Researcher: The target is a thiamine-binding protein domain-containing protein from an Acidimicrobiia bacterium.

Target sequence: MGIVHIEFFVEPFSEGSPGPHVEAAIAAFEDLGIATDVGPFATTAAGEPERLAQAVAVMIRDATQAGATRIALRLERPGLEPPDAPARAGDE

Starting antibody Fv, with heavy (HC) and light (LC) chains each numbered sequentially: VH: QVQLLQSGAELVRPGASVTLSCKASGYTFTSGIIHWVKQTPVRGLDWIGAFNPFAGKAASNQKVKGRAILTADKSSSTAYMELRSLTSEDSAVYYCTRDGGFEHDHVWGTGTTVTVSS VL: DVLMTQTPLSLPVSLGGQASISCRSSQSLNHKYRKNDLEWYLQKPGQSPKLLIYKVSNRASGVPDRFSGSGSGTDFTLKISRVETEDLGVYYCFQEFHIPLTFGGGTKLEIK

In silico complex, binder last:
């Protein structure tokens, strides 16, 4: 399986240092050996889908226990077109 | 090609408000954070704030707290900055710039000149 | 706020020569989960700034290898070998680590 990119954002948002819910989310990835790129507005990581699924499961459990009220995340495969490649079929 | 098209020059009076726009194209709008940066000859580049259209959240510099409102319209892929209670110190060129996270391309808009009349 | 101090403010160099620009932060940009989020930009006359270097030492796409960045913590350096006329402009460092995000004051590169 190829590498997948994930971006996540954990609420409540603080303009200062990350709270325990944000730290729990980051740790869910880092403790599984998945390096994160932590920014003040979002955190990104990359990895094999199965490993990311494990990290996401831990993040859901630990960040919510630590006070997260919303976790937003998106996943994408970098630079790949859909399997049926309709890009030349008239998509606008 | 990631592009950020900024609205045209503004001439406004002290005490008024202005809203600047930044229309994004060439990427999925929610995949990047839009930053706003002010430039003057004296101070150089000053970060105003950022809006994450995926999360729907903004952060801004304390220097403009309460005066700068950062928003976006996902349907038009356009970011907005409203700057209220203008003074002559707000006369500047304002840029929007996209941080794509994974792309490391940090595309900048062309800038909007705001002149607060004397 | 993190103060980003650039030196020198003006840097005259000969064509084909070398340039070195320093950027110092008032607080460390090195943290448990984050690497130094320090960027370098070039703004040529009449243009928007353009990214040269991200995360201290990584060249942005299309940036020639005569540009190099180094540093850690509070001290960062941009070096330019074999300076060319297209390198003229104002160089800014930028930290994306502490809110508010802050730029250095700029260094004007001049051919002399």
């Amino acid at each position: 399986m190829g590498i997948v990119h994930i971006e996540f954002f954990v609420e409540p948002f603080s303009e200062g240092s990350p709270g325990p819910h944000v730290e729990a989310a980051i740790a869910a990835f880092e403790d599984l050996g998945i390096a994160t790129d932590v920014g003040p507005f979002a955190t990104t990581a990359a990895g094999e889908p199965e490993r990311l699924a494990q990290a996401v499961a831990v993040m859901i459990r630990d960040a919510t226990q630590a006070g997260a009220t919303r976790i937003a995340l998106r996943l994408e495969r970098p630079g790949l077109e859909p399997p049926d490649a309709p890009a030349r079929a008239g998509d606008e | 090609q990631v592009q950020l098209l900024q609205s045209g020059a503004e001439l406004v009076r002290p005490g008024a408000s202005v809203t600047l726009s930044c229309k994004a194209s060439g990427y999925t709008f929610t995949s990047g954070i839009i930053h706003w940066v002010k430039q003057t000859p004296v101070r150089g580049l000053d970060w105003i704030g950022a809006f994450n259209p995926f999360a729907g959240k903004a952060a801004s510099n304390q220097k403009v707290k309460g005066r700068a409102i950062l928003t976006a319209d996902k349907s038009s892929s356009t970011a907005y900055m409203e700057l209220r209670s203008l003074t002559s110190e707000d006369s500047a060129v304002y840029y929007c710039t996209r941080d794509g996270g994974f792309e490391h391309d940090h595309v900048w808009g062309t800038g909007t000149t705001v002149t607060v009349s004397s | 706020d993190v103060l980003m101090t650039q030196t020198p403010l003006s840097l005259p160099v000969s064509l084909g020569g070398q340039a070195s620009i320093s950027c110092r932060s008032s607080q460390s940009l090195n943290h448990k989960y984050r690497k130094n989020d320090l960027e370098w930009y070039l703004q040529k006359p009449g243009q928007s700034p353009k990214l040269l270097i991200y995360k201290v030492s990584n060249r942005a796409s299309g940036v020639p290898d005569r540009f190099s960045g180094s540093g850690s913590g509070t001290d960062f350096t941009l070096k330019i070998s074999r300076v060319e006329t297209e390198d003229l402009g104002v160089y800014y460092c930028f930290q994306e680590f502490h809110i508010p995000l802050t730029f250095g004051g700029g260094t004007k590169l001049e051919i002399k």

Modeller: All structures and binding outcomes here are computed predictions, not measurements.

Researcher: The first candidate swaps HC Lys57 to Ser. The lysine lies against target Phe9 and forms a salt bridge with Glu11. What happens?

Modeller: The modelled interface improves, and this becomes the working design. Serine hydrogen-bonds to Glu11 and the pose shifts: HC Ile33, Asn52 and Phe54 gain contact with target Phe9, while the first two lose Phe41. That resettling may matter more than the salt bridge.

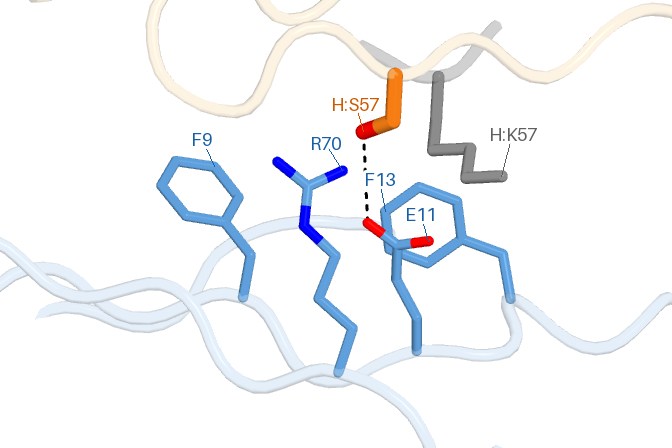
HC Lys57 to Ser near target Phe9 and Glu11, with the old side chain gray, the new one orange and target residues blue. Dashes in these pictures mark polar contacts in a single prediction; the text counts only contacts that most of the models share.

Researcher: What about LC His98 to Gln? The histidine rests on target Gly16.

Modeller: Predicted binding is essentially unchanged, so histidine stays. Glutamine makes the same contact, suggesting the ring is dispensable.

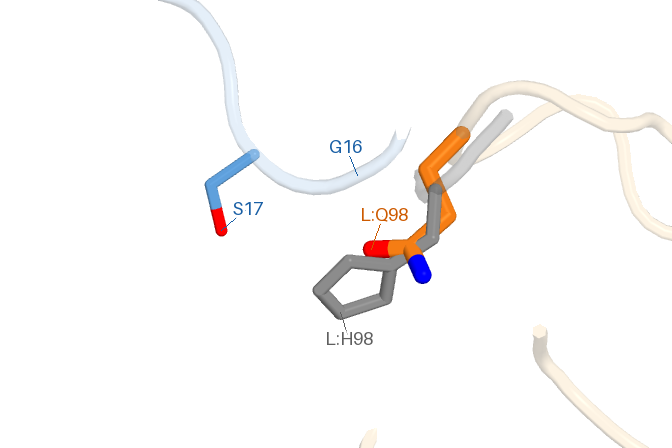
LC His98 to Gln beside target Gly16 and Ser17.

Researcher: Next come HC Phe54 to Tyr, LC Tyr33 to Ala and LC Pro100 to Lys together. Phe54 touches target Phe9, Ala72, Leu73 and Arg74; Tyr33 covers helix residues Ile26, Ala27 and Glu30; Pro100 has no consistent contact.

Modeller: This is a far poorer predicted binder and is dropped. It cannot be placed reliably on the target. Lost helix coverage, an added hydroxyl or an altered loop shape could each contribute, but none is isolated.

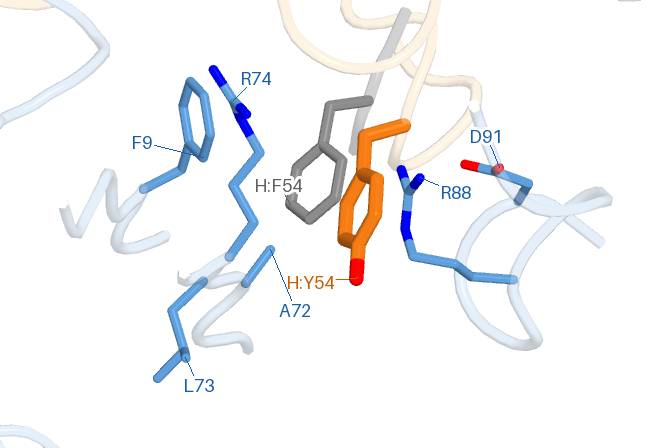
HC Phe54 to Tyr, overlaid on the earlier pose, near target Phe9, Ala72, Leu73 and Arg74.

Researcher: And LC Asp37 to Thr? The aspartate only grazes target Val38 and Gly39.

Modeller: The modelled interaction holds level, and aspartate remains. Threonine just brushes Val38, so removing this peripheral charge seems to matter little.

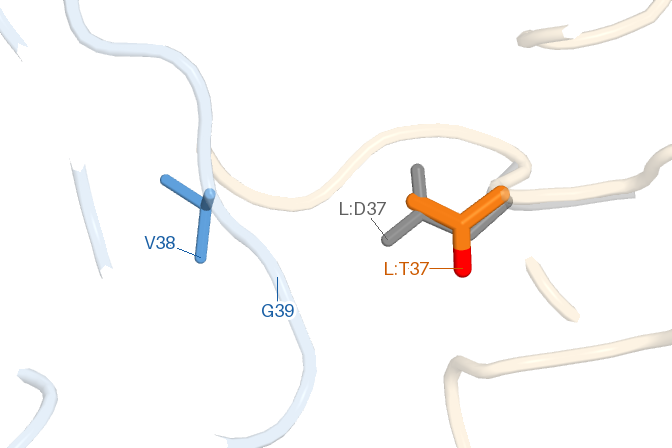
LC Asp37 to Thr near target Val38 and Gly39.

Researcher: HC His35, in CDR-H1, sits against target Phe41. How does His35 to Met fare?

Modeller: Predicted binding is about the same, so the swap is left out. Methionine makes no lasting contact, but HC Ile33 regains Phe41, perhaps compensating.

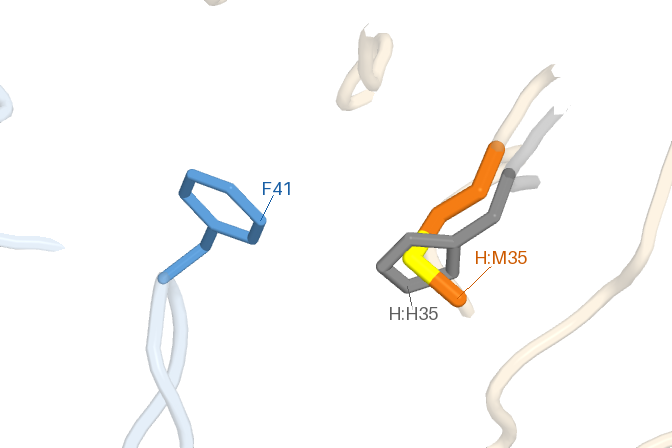
HC His35 to Met beside target Phe41.

Researcher: What does HC Ser57 to Gly do, given the serine's hydrogen bond to target Glu11?

Modeller: The modelled interface is comparable, and serine stays. Glycine only skims target Glu11, Phe13 and Arg70. Serine's advantage over lysine therefore probably owes more to its small size than to its hydrogen bond.

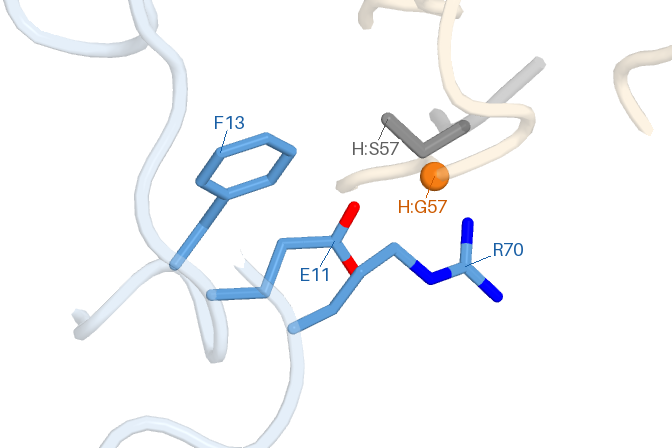
HC Ser57 to Gly near target Glu11, Phe13 and Arg70.

Researcher: Consider HC Thr28 to Ala, where the threonine has no regular target partner.

Modeller: Predicted binding hardly moves, and threonine is retained. Alanine finds no partner either, as expected outside the interface.

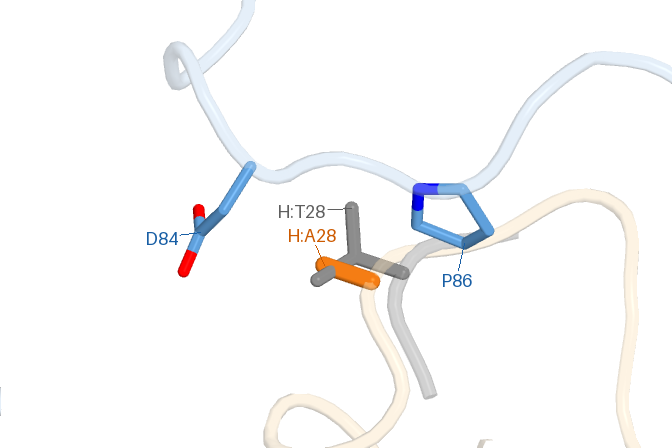
HC Thr28 to Ala, with target Asp84 and Pro86.

Researcher: How about HC Ile33 to Val? The isoleucine leans on target Phe9.

Modeller: It is an equivalent predicted binder, so isoleucine stays. The shorter valine loses Phe9 and merely grazes target Ala42. Neighbouring residues may cover the ring well enough.

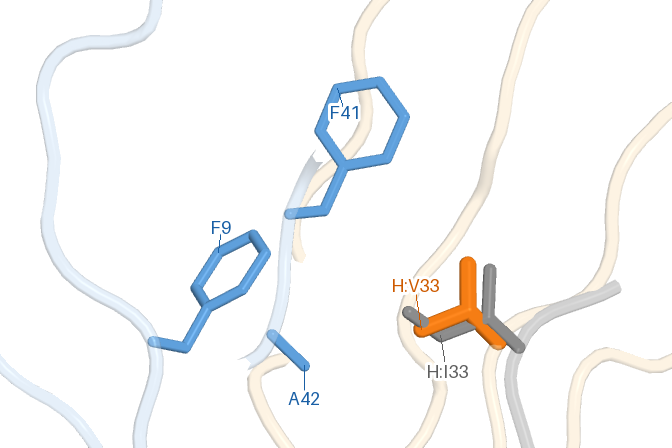
HC Ile33 to Val near target Phe9, Phe41 and Ala42.

Researcher: Now HC Phe54 to Trp, in CDR-H2, where phenylalanine lies across target Phe9, Ala72, Leu73 and Arg74.

Modeller: The modelled interaction is much as before, and the swap is not kept. Tryptophan preserves those contacts and adds a hydrogen bond to target Glu7. The contacts don't explain why this brings no gain.

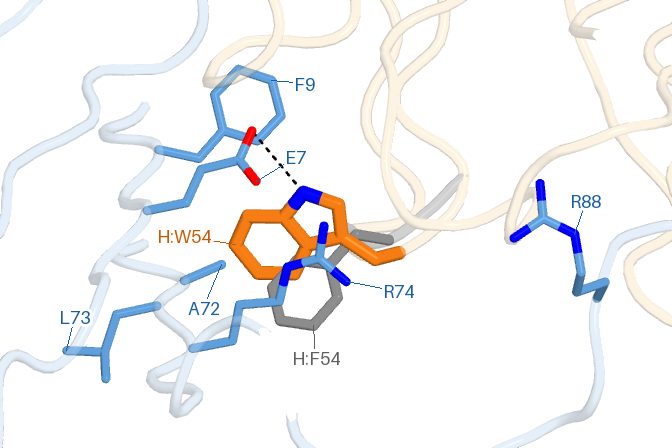
HC Phe54 to Trp among target Glu7, Phe9, Ala72, Leu73 and Arg74.

Researcher: In the same loop, HC Asn52 touches target Phe9. What follows from Asn52 to Met?

Modeller: Predicted binding is much stronger, making this the working design. Methionine reaches target Phe9, Phe13 and Phe41 together, and HC Ala55 regains Phe9. A flexible, nonpolar side chain probably fills this aromatic cluster better than a short polar amide, which is costly to strip of water.

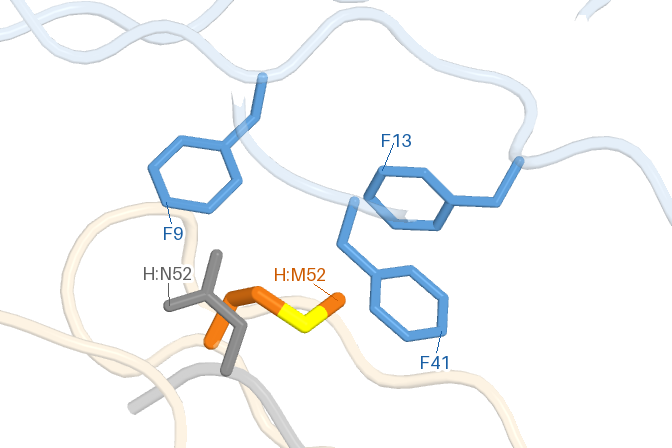
HC Asn52 to Met among target Phe9, Phe13 and Phe41.

Researcher: What about HC Phe54 to Leu? The ring still meets target Phe9, Ala72, Leu73 and Arg74.

Modeller: The modelled interface neither improves nor deteriorates, so phenylalanine remains. Leucine touches the same residues, suggesting this patch needs nonpolar coverage but not necessarily a ring.

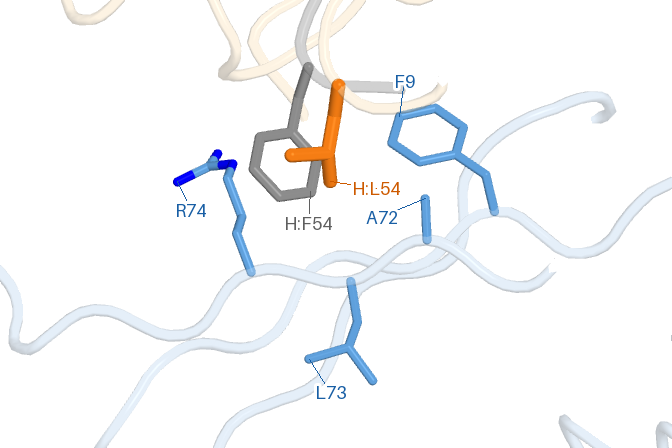
HC Phe54 to Leu against target Phe9, Ala72, Leu73 and Arg74.

Researcher: Another candidate combines HC Asp99 to Glu, HC Gly101 to Leu and LC His98 to Gln. Asp99 has no stable contact, Gly101 skims target Glu7, Asp37 and Thr44, and His98 brushes Gly16 and Ser17.

Modeller: The combination is predicted to boost binding, and all three enter the working design. Leucine settles against target Glu7 and Ala42, glutamine rests on Gly16, and the glutamate finds no steady partner. HC Thr30 also gains hydrogen bonds to target Arg74. Leucine plausibly fills space that glycine left over the strands, and the glutamine swap was neutral alone earlier, but credit stays with the group.

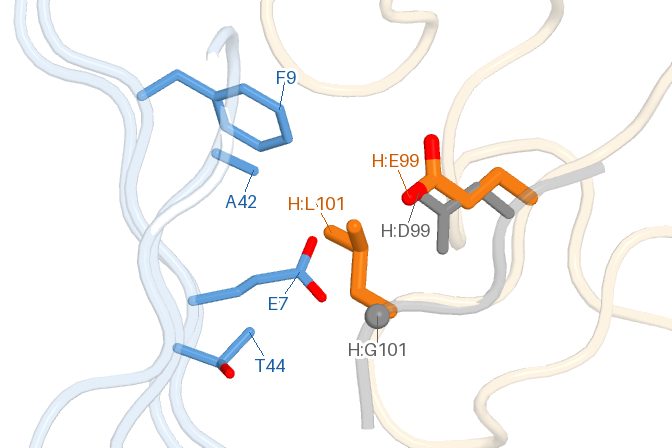
HC Gly101 to Leu and Asp99 to Glu near target Glu7, Ala42 and Thr44.

Researcher: Then HC Phe54 to Leu, Leu101 to Val and Phe102 to Met? Phe54 covers its usual patch, Leu101 meets target Glu7 and Ala42, and Phe102 meets His5, Ile6 and Thr44.

Modeller: Predicted binding stays level, and none is adopted. Leucine keeps the patch, valine touches Ala42 and Thr44, and methionine adds Glu7 to phenylalanine's partners. These strands seem to tolerate different nonpolar shapes.

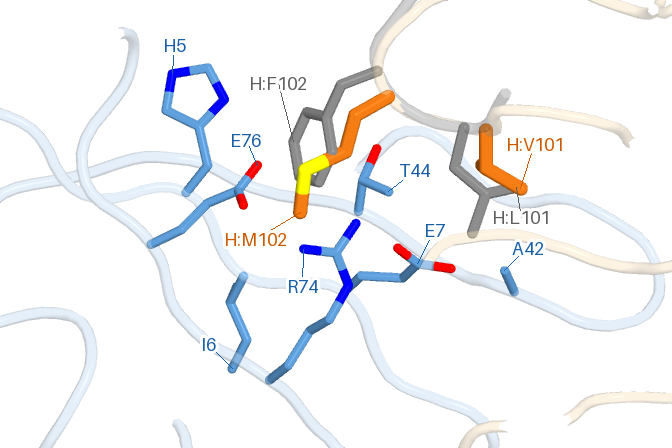
HC Phe102 to Met and Leu101 to Val over target His5, Ile6, Glu7, Ala42 and Thr44.

Researcher: Take HC Ser57 to Thr, LC Asp37 to Glu and LC Leu101 to Met. Ser57 hydrogen-bonds to target Glu11, LC Asp37 sits near the target's own Asp37, and LC Leu101 grazes target Pro40 and Phe41.

Modeller: The modelled interaction gets weaker, so the working design stands. Threonine touches Glu11 without the hydrogen bond, glutamate still faces a like charge, and methionine presses against Pro40 and Phe41. HC Thr30 loses its bonds to target Arg74. Extra bulk at HC position 57 or a longer acid could be responsible, but the swaps cannot be separated.

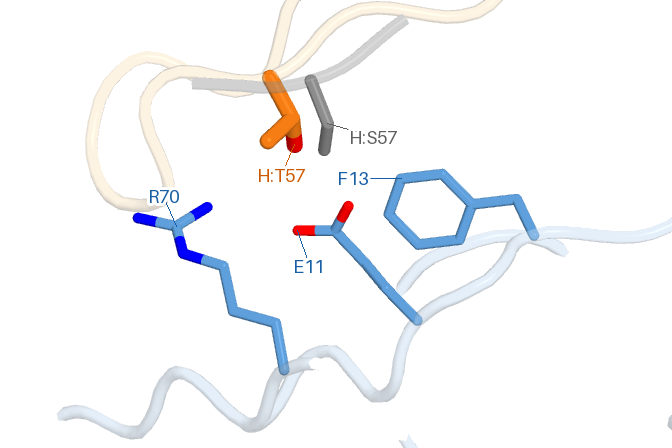
HC Ser57 to Thr near target Glu11, Phe13 and Arg70.

Researcher: What does HC Phe54 to Trp do in this background? Phenylalanine again touches target Phe9, Ala72, Leu73 and Arg74.

Modeller: Here it is predicted to diminish binding and is set aside. Tryptophan again bonds to target Glu7, but HC Ile33 loses target Phe9 and HC Leu101 loses target Ala42. Since this swap was neutral before, the larger ring may be harder to accommodate alongside HC Met52 and Leu101.

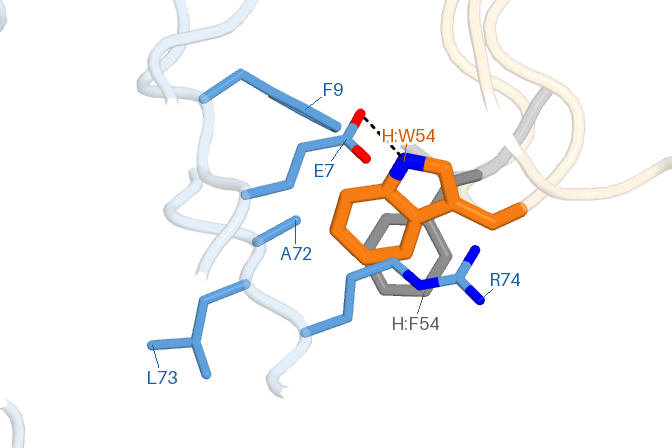
HC Phe54 to Trp beside target Glu7, Phe9, Ala72, Leu73 and Arg74.

Researcher: And HC Thr30 to Asn, HC Ala59 to Phe and LC Arg34 to Tyr? Thr30 hydrogen-bonds to target Arg74, Ala59 touches Phe41, and Arg34 lies along Pro18 and Val38.

Modeller: It is a similar predicted binder and is not carried forward. Asparagine only brushes target Glu7 and Arg74, phenylalanine reaches Phe9, Phe13 and Phe41, and tyrosine extends to Ser17, Gly39 and Pro40. However, HC Met52 loses target Phe13 and HC Ile33 loses target Phe9, so the new ring may be competing for occupied surface.

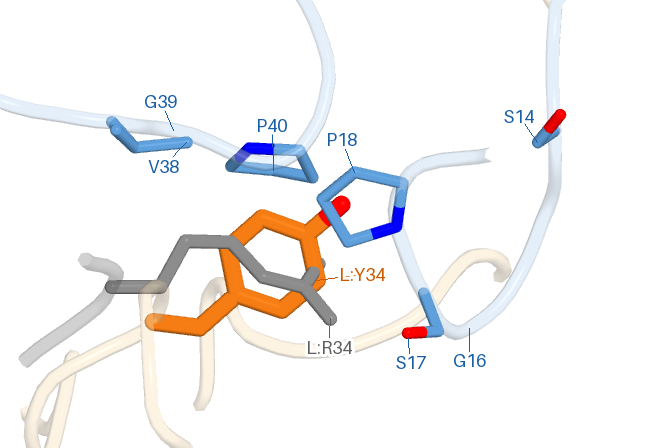
LC Arg34 to Tyr near target Ser17, Pro18, Val38, Gly39 and Pro40.

Researcher: Which design comes out best overall?

Modeller: The one carrying HC Lys57 to Ser, Asn52 to Met, Asp99 to Glu and Gly101 to Leu, plus LC His98 to Gln. Its predicted binding is far stronger than the starting design's, with a confidently modelled interface.

Final sequence: VH: QVQLLQSGAELVRPGASVTLSCKASGYTFTSGIIHWVKQTPVRGLDWIGAFMPFAGSAASNQKVKGRAILTADKSSSTAYMELRSLTSEDSAVYYCTREGLFEHDHVWGTGTTVTVSS VL: DVLMTQTPLSLPVSLGGQASISCRSSQSLNHKYRKNDLEWYLQKPGQSPKLLIYKVSNRASGVPDRFSGSGSGTDFTLKISRVETEDLGVYYCFQEFQIPLTFGGGTKLEIK

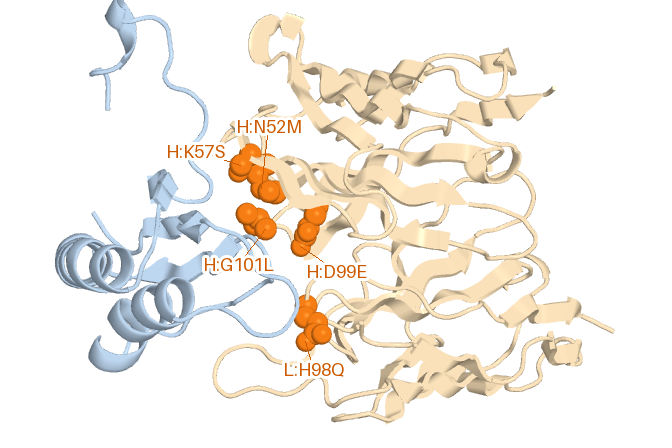
The final complex, with the target pale blue, the binder pale orange and side chains differing from the start as orange spheres.

Researcher: What does this target want from a binder?

Modeller: The predictions chiefly favor nonpolar coverage of target Phe9, Phe13 and Phe41. Flexible HC Met52 spans them, supported by HC Ile33, Trp47, Ala50 and Ala59 and LC Ile99. They also favor Phe or Leu at HC 54, a small Ser or Gly at HC 57, and nonpolar side chains at HC 101 and 102 over the strands.

Around that core, LC Tyr33 covers the target helix, LC Lys55 pairs with target Asp37, and HC Thr30 bonds to target Arg74, though none was tested alone.

The predictions argue against lysine at HC 57, asparagine at HC 52, and tryptophan at HC 54 once its surroundings are filled. The combination of HC Tyr54, LC Ala33 and LC Lys100 is best avoided, as, less strongly, is HC Thr57 with LC Glu37 and Met101. Added bulk appears to help where it fills a gap without displacing neighbouring contacts.